# Interface changes in a nanobody directed at an HPt domain-containing protein

The target was an HPt domain-containing protein from Bacteriovoracales.

Target sequence: MEKSLNSHIQKLLPKFKESKKTEINYLLPKIATMQENELRQVLHKMAGSFSCYNFLKIGASLKAFEVDQDLDSKRHLVKKTLEEVLTEL

Starting nanobody, numbered sequentially rather than by an antibody scheme: EVQLVESGGRLVRTGGSLRLSCAASGSTFSSRHYGWFRQAPGKEREVVALITKYGGVQWHADFVKGRFTISRDNAKNTVYLQMNSLKPEDTAVYYCAAVRLSSSDDYWGQGTQVTVSS

Structure prediction before any mutation:
Amino acid sequence: MEKSLNSHIQKLLPKFKESKKTEINYLLPKIATMQENELRQVLHKMAGSFSCYNFLKIGASLKAFEVDQDLDSKRHLVKKTLEEVLTEL
Amino acid sequence: EVQLVESGGRLVRTGGSLRLSCAASGSTFSSRHYGWFRQAPGKEREVVALITKYGGVQWHADFVKGRFTISRDNAKNTVYLQMNSLKPEDTAVYYCAAVRLSSSDDYWGQGTQVTVSS
């Protein structure tokens, strides 16, 4: 049987989803008051991990917020995005 | 249920520009995320650009960054892809899609052919 990185990721997928749901629930109430640079770092890291687990559209949308120069005015949209992700995982 | 119709694909020379349009029908245009995807012969379909319903936040793949721009006009129920500095490797069928962030249950158009000649 061929063993690949993809096969390894698939075995970890349930734990990854559970970990991200927990992480998102912890983050949601803090989004409005986090320092902007801290929020960018969290978005960067989360976008990368979602992309690594083949959630490319989630990763792309979080990356778009991370690089947005108007992020501070869009914190409510970051929250809405993460709430949508939570319902879809 | 949404129906998507792409238009604007044609033959252009290297370095040229082209704008693709995607007319969406259905009752929920402004509440959806959209993307442009492309598929070259013998390759898998790949995401080119995304635009979310959340204030029109945009993402572009690295291989098109600086050259392509996705946009949406909620009043016209239309998504656009402005394509500049075209290269032969951009030759593909381009698809518009209404997408969900985590779901593979996307709605697709029929595609429009873009051909970039040297």

All structures and binding outcomes described here were predicted by computation, and none was measured.

## T52L

In CDR2 of the starting binder, Thr52 only grazed target Ser61. Once T52L was made, the binder was predicted to grip the target far more tightly. Leu52 packed against target Ser61 and Phe65, suggesting that its longer, nonpolar side chain reached an aromatic surface that threonine could not. This mutant became the working design.

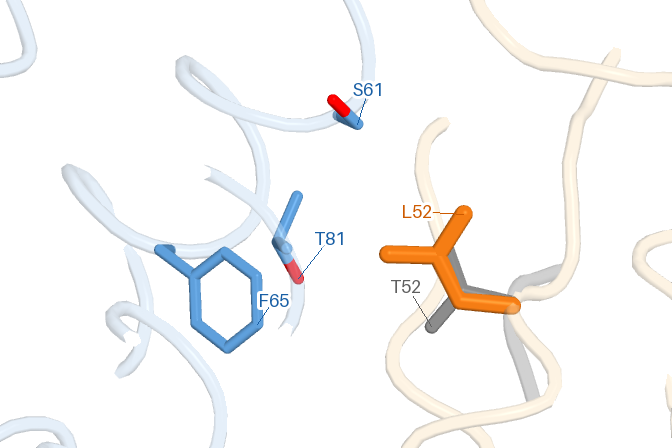
T52L beside target Ser61, Phe65 and Thr81, with the old side chain in gray, the new one in orange and target residues in blue. The close-ups each come from a single predicted structure, whose polar contacts are dashed; the description keeps to bonds found in a majority of the models.

## Y54V, R100G and L101D

Binder Tyr54 lay against target Leu77, Lys80 and Thr81 and hydrogen-bonded to Glu84. In CDR3, Arg100 formed a salt bridge with target Glu88, and Leu101 touched target Glu84. The mutant was predicted to be strongly affinity-lowering and had no reliable bound structure. Removing a positive charge and adding a negative one near two glutamates may have contributed.

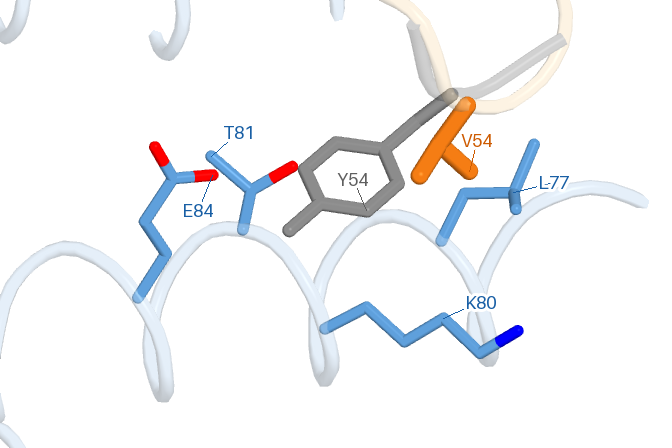
Y54V, overlaid on the earlier pose, with target Leu77, Lys80, Thr81 and Glu84.

## Y54H, V57Y and W59F

Binder Tyr54 contacted the target helix from Leu77 to Glu84, Val57 rested on target Ala64 and Phe65, and Trp59 covered target Ala60 and Lys63. The computed effect on affinity was severely detrimental. His54 kept the hydrogen bond to target Glu84 and Tyr57 met target Phe65 and Leu77, but Phe59 made little contact. Binder Leu52 lost its contact with Phe65, possibly displaced by the bulky tyrosine.

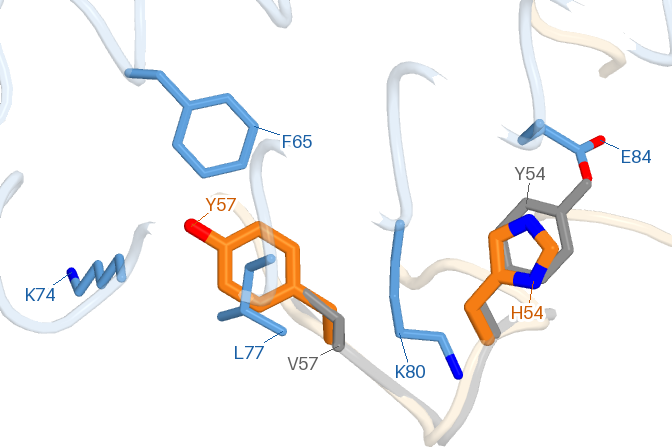
Y54H and V57Y near target Phe65, Leu77, Lys80 and Glu84, with the old binder overlaid on the new pose.

## W59V, V99E and R100Q

Binder Trp59 sat on target Ala60 and Lys63, Val99 touched target Lys57, and Arg100 paired with target Glu88. Together these changes were a large predicted loss for binding. The complex could not be modelled with confidence, perhaps because a broad aromatic surface and a salt bridge were removed at once.

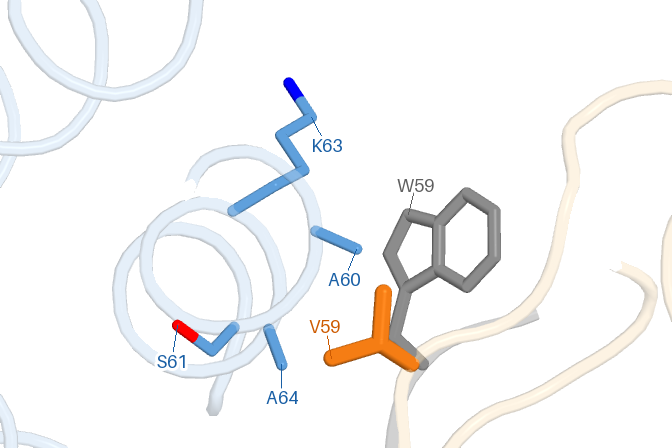
W59V, overlaid on the earlier pose, with target Ala60, Ser61, Lys63 and Ala64.

## L52I, Y54D and S102R

Binder Leu52 touched target Ser61 and Phe65, and Tyr54 lay along the helix bearing target Lys80. Ser102 nestled against target Phe55 and Ile58 while hydrogen-bonding to Glu88. With these changes, the binder was expected to hold the target far more loosely than the working design did. Ile52 no longer reached Phe65, Asp54 exchanged packing for a salt bridge with Lys80, and Arg102 lost Phe55 and Ile58. The new ion pair probably could not repay the lost nonpolar contact.

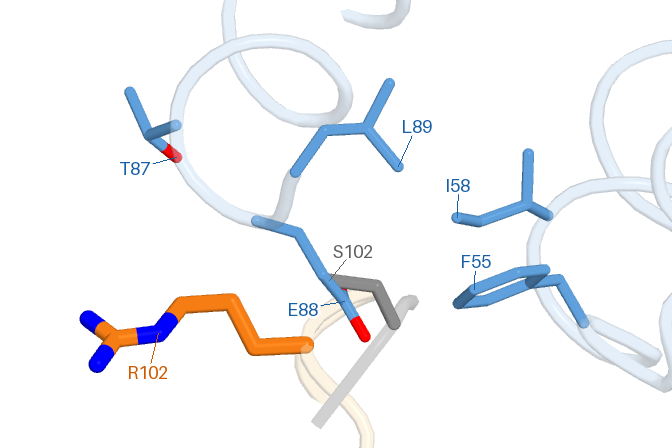
S102R with target Phe55, Ile58 and Glu88.

## L52N, K53R and Y54H

Binder Leu52 packed against target Phe65, while Lys53 brushed target Glu84 and Tyr54 hydrogen-bonded to it. Modelling classed the mutant as strongly affinity-lowering and gave no dependable pose. A polar asparagine facing Phe65 was a plausible cause, although its effect was not isolated.

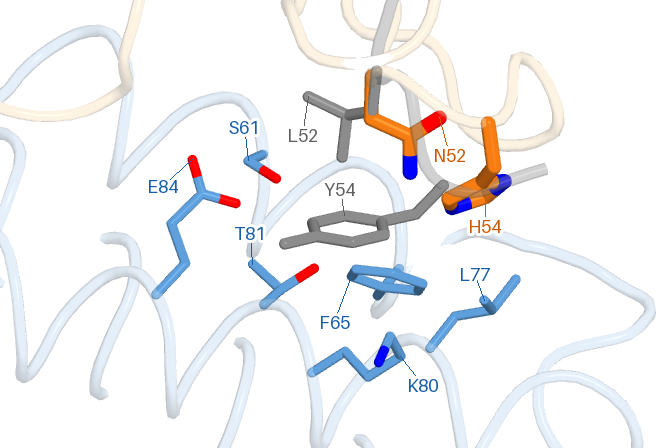
Y54H and L52N with target Ser61, Phe65, Leu77 and Glu84.

## L101P, S102G and S103I

The backbones of binder Leu101 and Ser102 hydrogen-bonded to target Glu88, and that of Ser103 to target Lys57. The predicted effect on affinity was highly detrimental, and no convincing complex emerged. Proline lacks an amide hydrogen and restricts the backbone, so it may have disrupted this bonding.

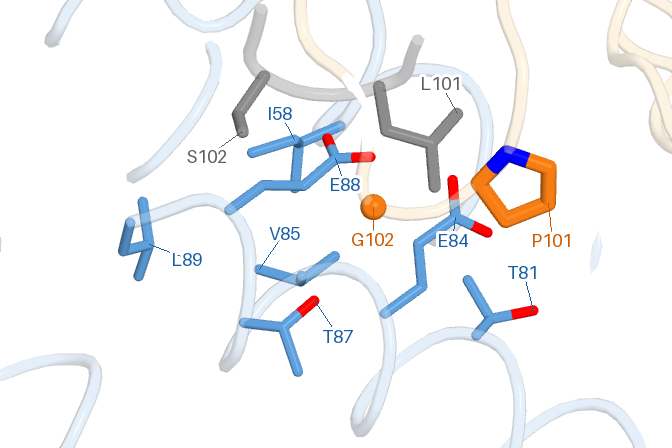
L101P and S102G, overlaid on the earlier pose, with target Ile58, Glu84 and Glu88.

## L50I, Y54W and V57A

Binder Leu50 touched target Lys57, Tyr54 bonded to target Glu84, and Val57 met target Ala64 and Phe65. The combination was a large computed loss for binding. The binder's placement was uncertain, so altered branching at position 50, added bulk at 54 and reduced packing at 57 all remained possible causes.

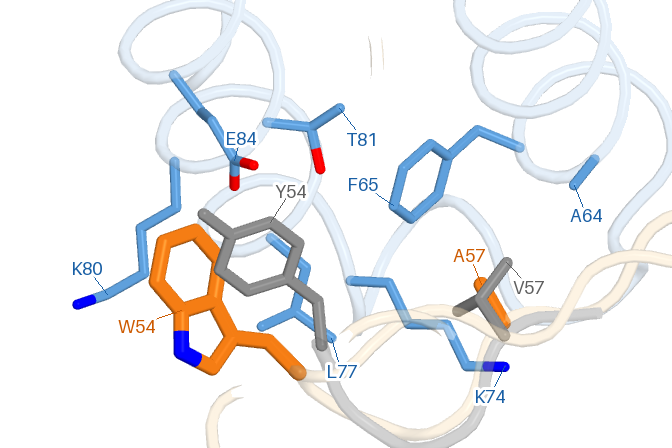
Y54W and V57A with target Ala64, Phe65, Leu77 and Glu84.

## V57F

Binder Val57 lay on target Ala64 and Phe65. With V57F alone, the predicted grip was far weaker than that of the working design, and no trustworthy pose was obtained. The site seemed too confined for an aromatic ring, consistent with the earlier mutant containing V57Y.

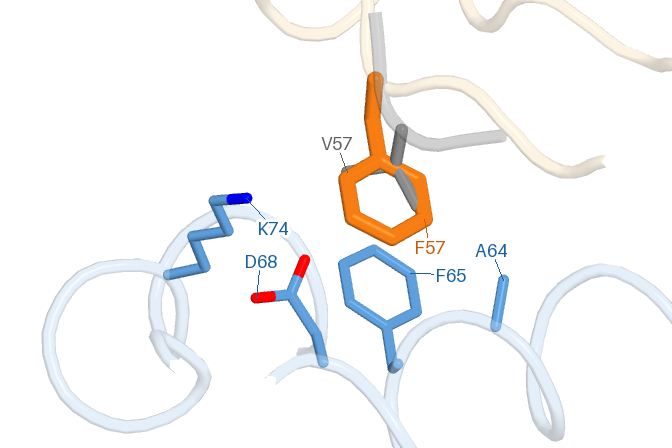
V57F with target Ala64, Phe65, Asp68 and Lys74.

## L50I

Binder Leu50 rested against target Lys57. On its own, L50I was predicted to be affinity-lowering. Ile50 still touched Lys57, and binder Lys53 gained a salt bridge with target Glu84, so the contacts did not explain the decline.

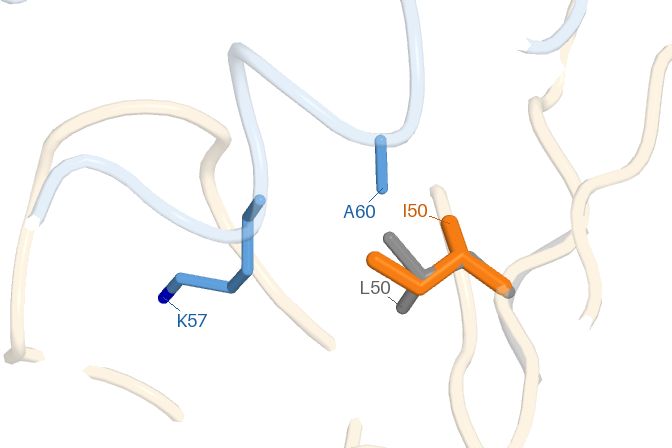
L50I with target Lys57 and Ala60.

## H33Y

In CDR1, binder His33 both packed against and hydrogen-bonded to target Glu84. The expected effect of H33Y on affinity was severely detrimental, with no well-defined bound structure. Tyrosine was probably too long to reproduce the hydrogen bond of the compact imidazole ring.

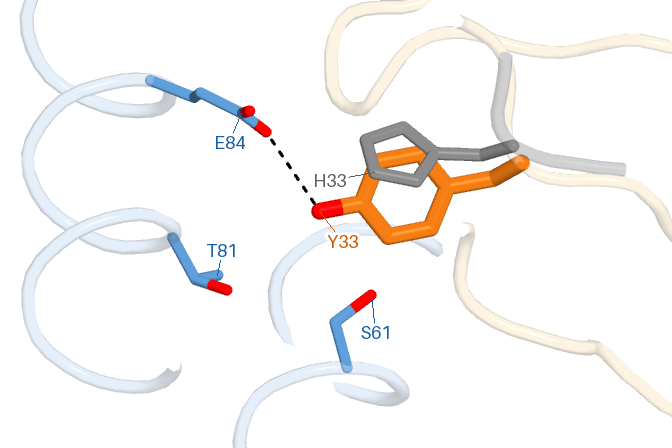
H33Y with target Ser61, Thr81 and Glu84.

## L50D, W59M and S102K

Binder Leu50 contacted target Lys57, Trp59 covered target Ala60 and Lys63, and Ser102 bonded to target Glu88. These changes were a heavy predicted loss for binding and left the pose unresolved. Placing charges at two packed positions may have been costly, as may removing the ring at 59.

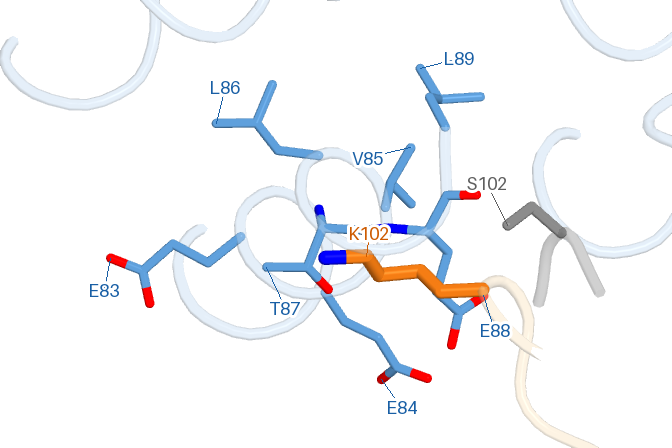
S102K, overlaid on the earlier pose, with target residues Glu83 to Leu89.

## Y54H, Q58A and S102G

Binder Tyr54 contacted target Leu77, Lys80, Thr81 and Glu84, Gln58 skimmed target Ala64, and Ser102 engaged target Phe55, Ile58 and Glu88. Once these changes were made, the binder was predicted to grip more tightly than the working design. His54 preserved the tyrosine's contacts, and Ala58 remained peripheral. Gly102 kept only the backbone hydrogen bond to Glu88, while binder Leu101 gained contact with target Lys57. Glycine may have let CDR3 settle more favorably, though no single change could be credited. All three joined T52L in the working design.

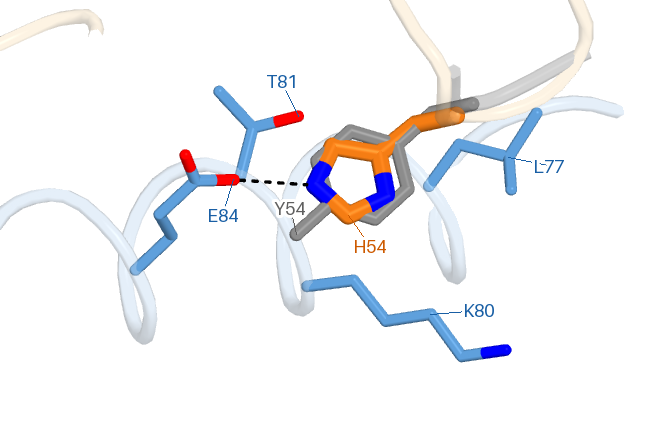
Y54H with target Leu77, Lys80, Thr81 and Glu84.

## H33N, L52I and H54R

Binder His33 and His54 both hydrogen-bonded to target Glu84, and Leu52 touched target Ser61 and Phe65. The mutant was computed to be strongly affinity-lowering. Asn33 retained its hydrogen bond but not its packing, Ile52 again missed Phe65, and Arg54 found no stable partner. Reduced packing across these positions was the likely reason.

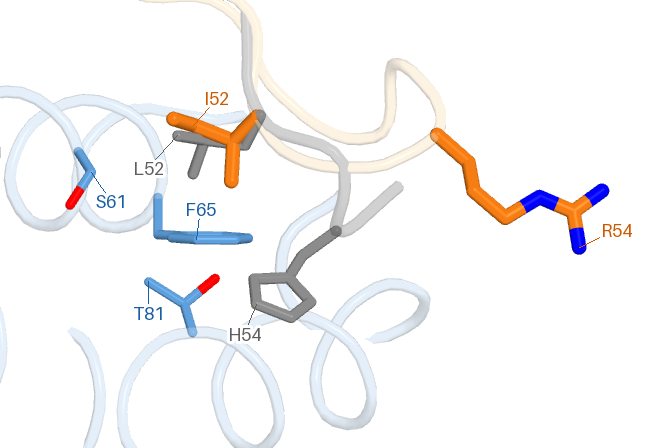
H54R and L52I near target Ser61, Phe65 and Thr81, with the old binder overlaid on the new pose.

## G55P, V57P and W59F

Binder Gly55 scarcely reached target Leu77, Val57 lay on target Ala64 and Phe65, and Trp59 on target Ala60 and Lys63. The predicted effect on affinity was beneficial. Pro55 packed against Leu77, while Pro57 and Phe59 kept their predecessors' contacts and added target Asp68 and Ala64, respectively. Binder Leu50 shifted from target Lys57 to Ala60 and Ser61, and His54 lost target Leu77 and Lys80. The prolines may have stiffened CDR2 while supplying compact nonpolar surface, but their contribution was not isolated. This mutant became the working design.

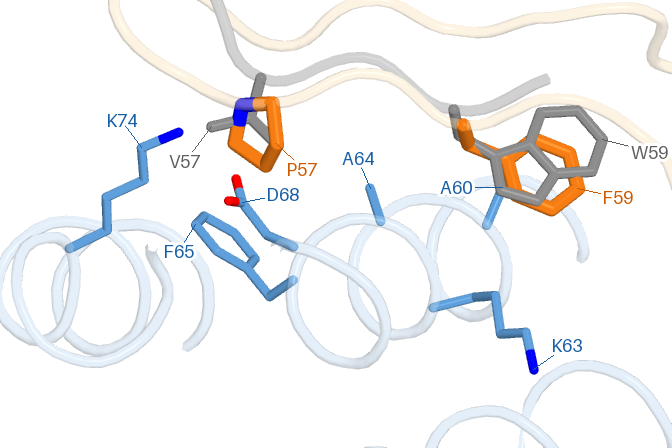
V57P and W59F with target Ala60, Lys63, Ala64, Phe65 and Asp68.

## L101I

Binder Leu101 touched target Lys57, Ser61 and Glu84, and its backbone bonded to target Glu88. L101I was a large modelled loss for binding. Ile101 added contact with target Ile58, but its backbone bond switched to Glu84, and binder Gly102 also let go of Glu88. Branching close to the backbone probably pushed the loop out of register.

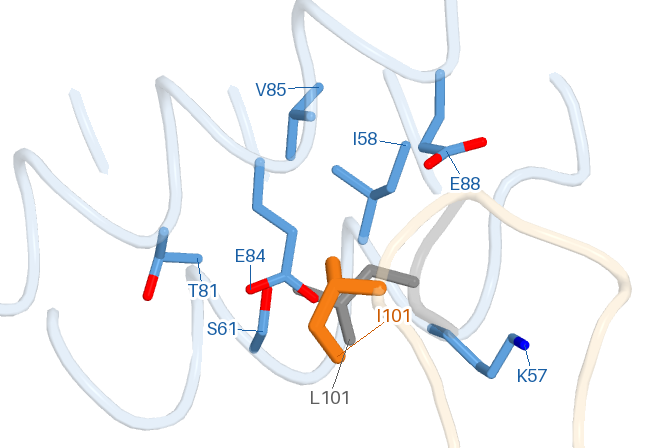
L101I with target Lys57, Ile58, Ser61, Glu84 and Glu88.

## L52T

Binder Leu52 lay against target Ser61 and Phe65. With threonine restored, the binder was expected to grip far more loosely than the working design. Thr52 touched only Ser61, supporting the inference that reaching Phe65 was leucine's main advantage.

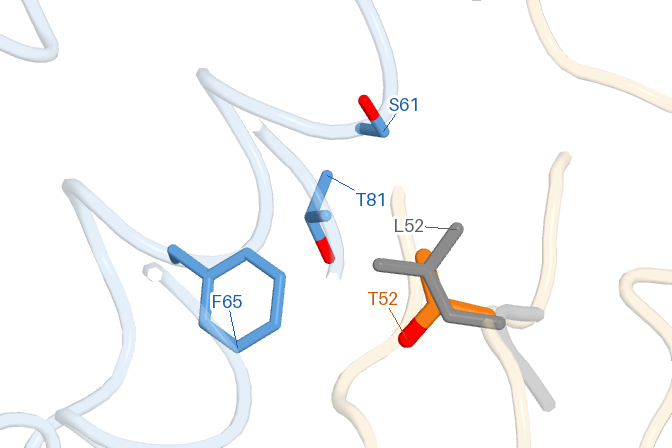
L52T with target Ser61, Phe65 and Thr81.

## F59H

Binder Phe59 covered target Ala60, Lys63 and Ala64. F59H was predicted to be strongly affinity-lowering. The binder adopted a different pose, with His59 touching target Leu12 and hydrogen-bonding to target Tyr53. The polar ring presumably suited the alanine-rich patch poorly.

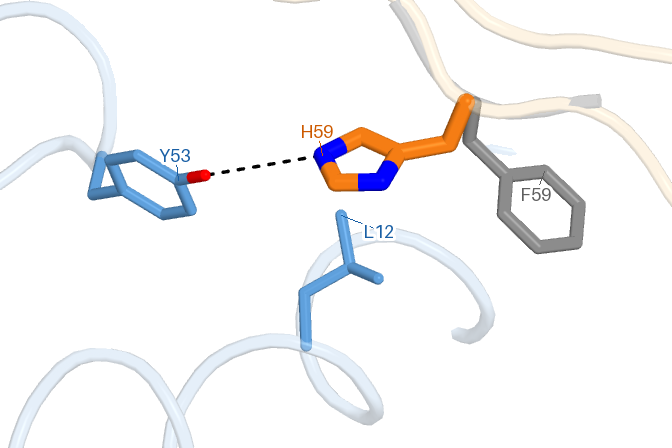
F59H near target Leu12 and Tyr53, with the old binder overlaid on the new pose.

## The design with T52L, Y54H, G55P, V57P, Q58A, W59F and S102G

The best design overall carried these seven changes. Its interface was modelled with confidence, and its predicted binding was far stronger than that of the starting nanobody.

Final sequence: EVQLVESGGRLVRTGGSLRLSCAASGSTFSSRHYGWFRQAPGKEREVVALILKHPGPAFHADFVKGRFTISRDNAKNTVYLQMNSLKPEDTAVYYCAAVRLGSSDDYWGQGTQVTVSS

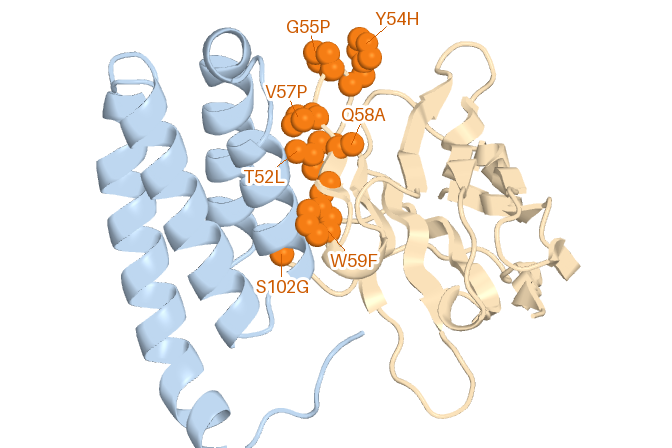
The final complex, with the target in pale blue, the binder in pale orange and side chains that differ from the start as orange spheres.

For this target, the predictions favored a closely fitted, largely nonpolar CDR2. The clearest preference was for leucine at binder position 52, which reached target Phe65 where threonine and isoleucine did not. Position 57 suited a compact valine or proline, and position 59 a phenylalanine or tryptophan over target Ala60 and Lys63. Leucine was preferred to isoleucine at 50. Tyrosine or histidine at 54 and proline at 55 were compatible with favorable designs, although neither position was changed alone.

The favored polar contacts centered on three charged target residues. Target Glu84 was held by binder His33 and Lys53. Target Glu88 was held by binder Arg100 and the backbone of Leu101 and a small residue at 102. Target Lys57 paired with binder Asp106 and hydrogen-bonded to the CDR3 backbone.

Single changes argued against tyrosine at binder position 33, phenylalanine at 57, histidine at 59 and β-branched replacements for the leucines at 50, 52 and 101. Combined changes suggested, less firmly, avoiding new charges at packed positions and keeping Arg100. Overall, the predictions favored side chains that filled the surface around target Phe65 without crowding it and left the CDR3 backbone bonded to target Glu88.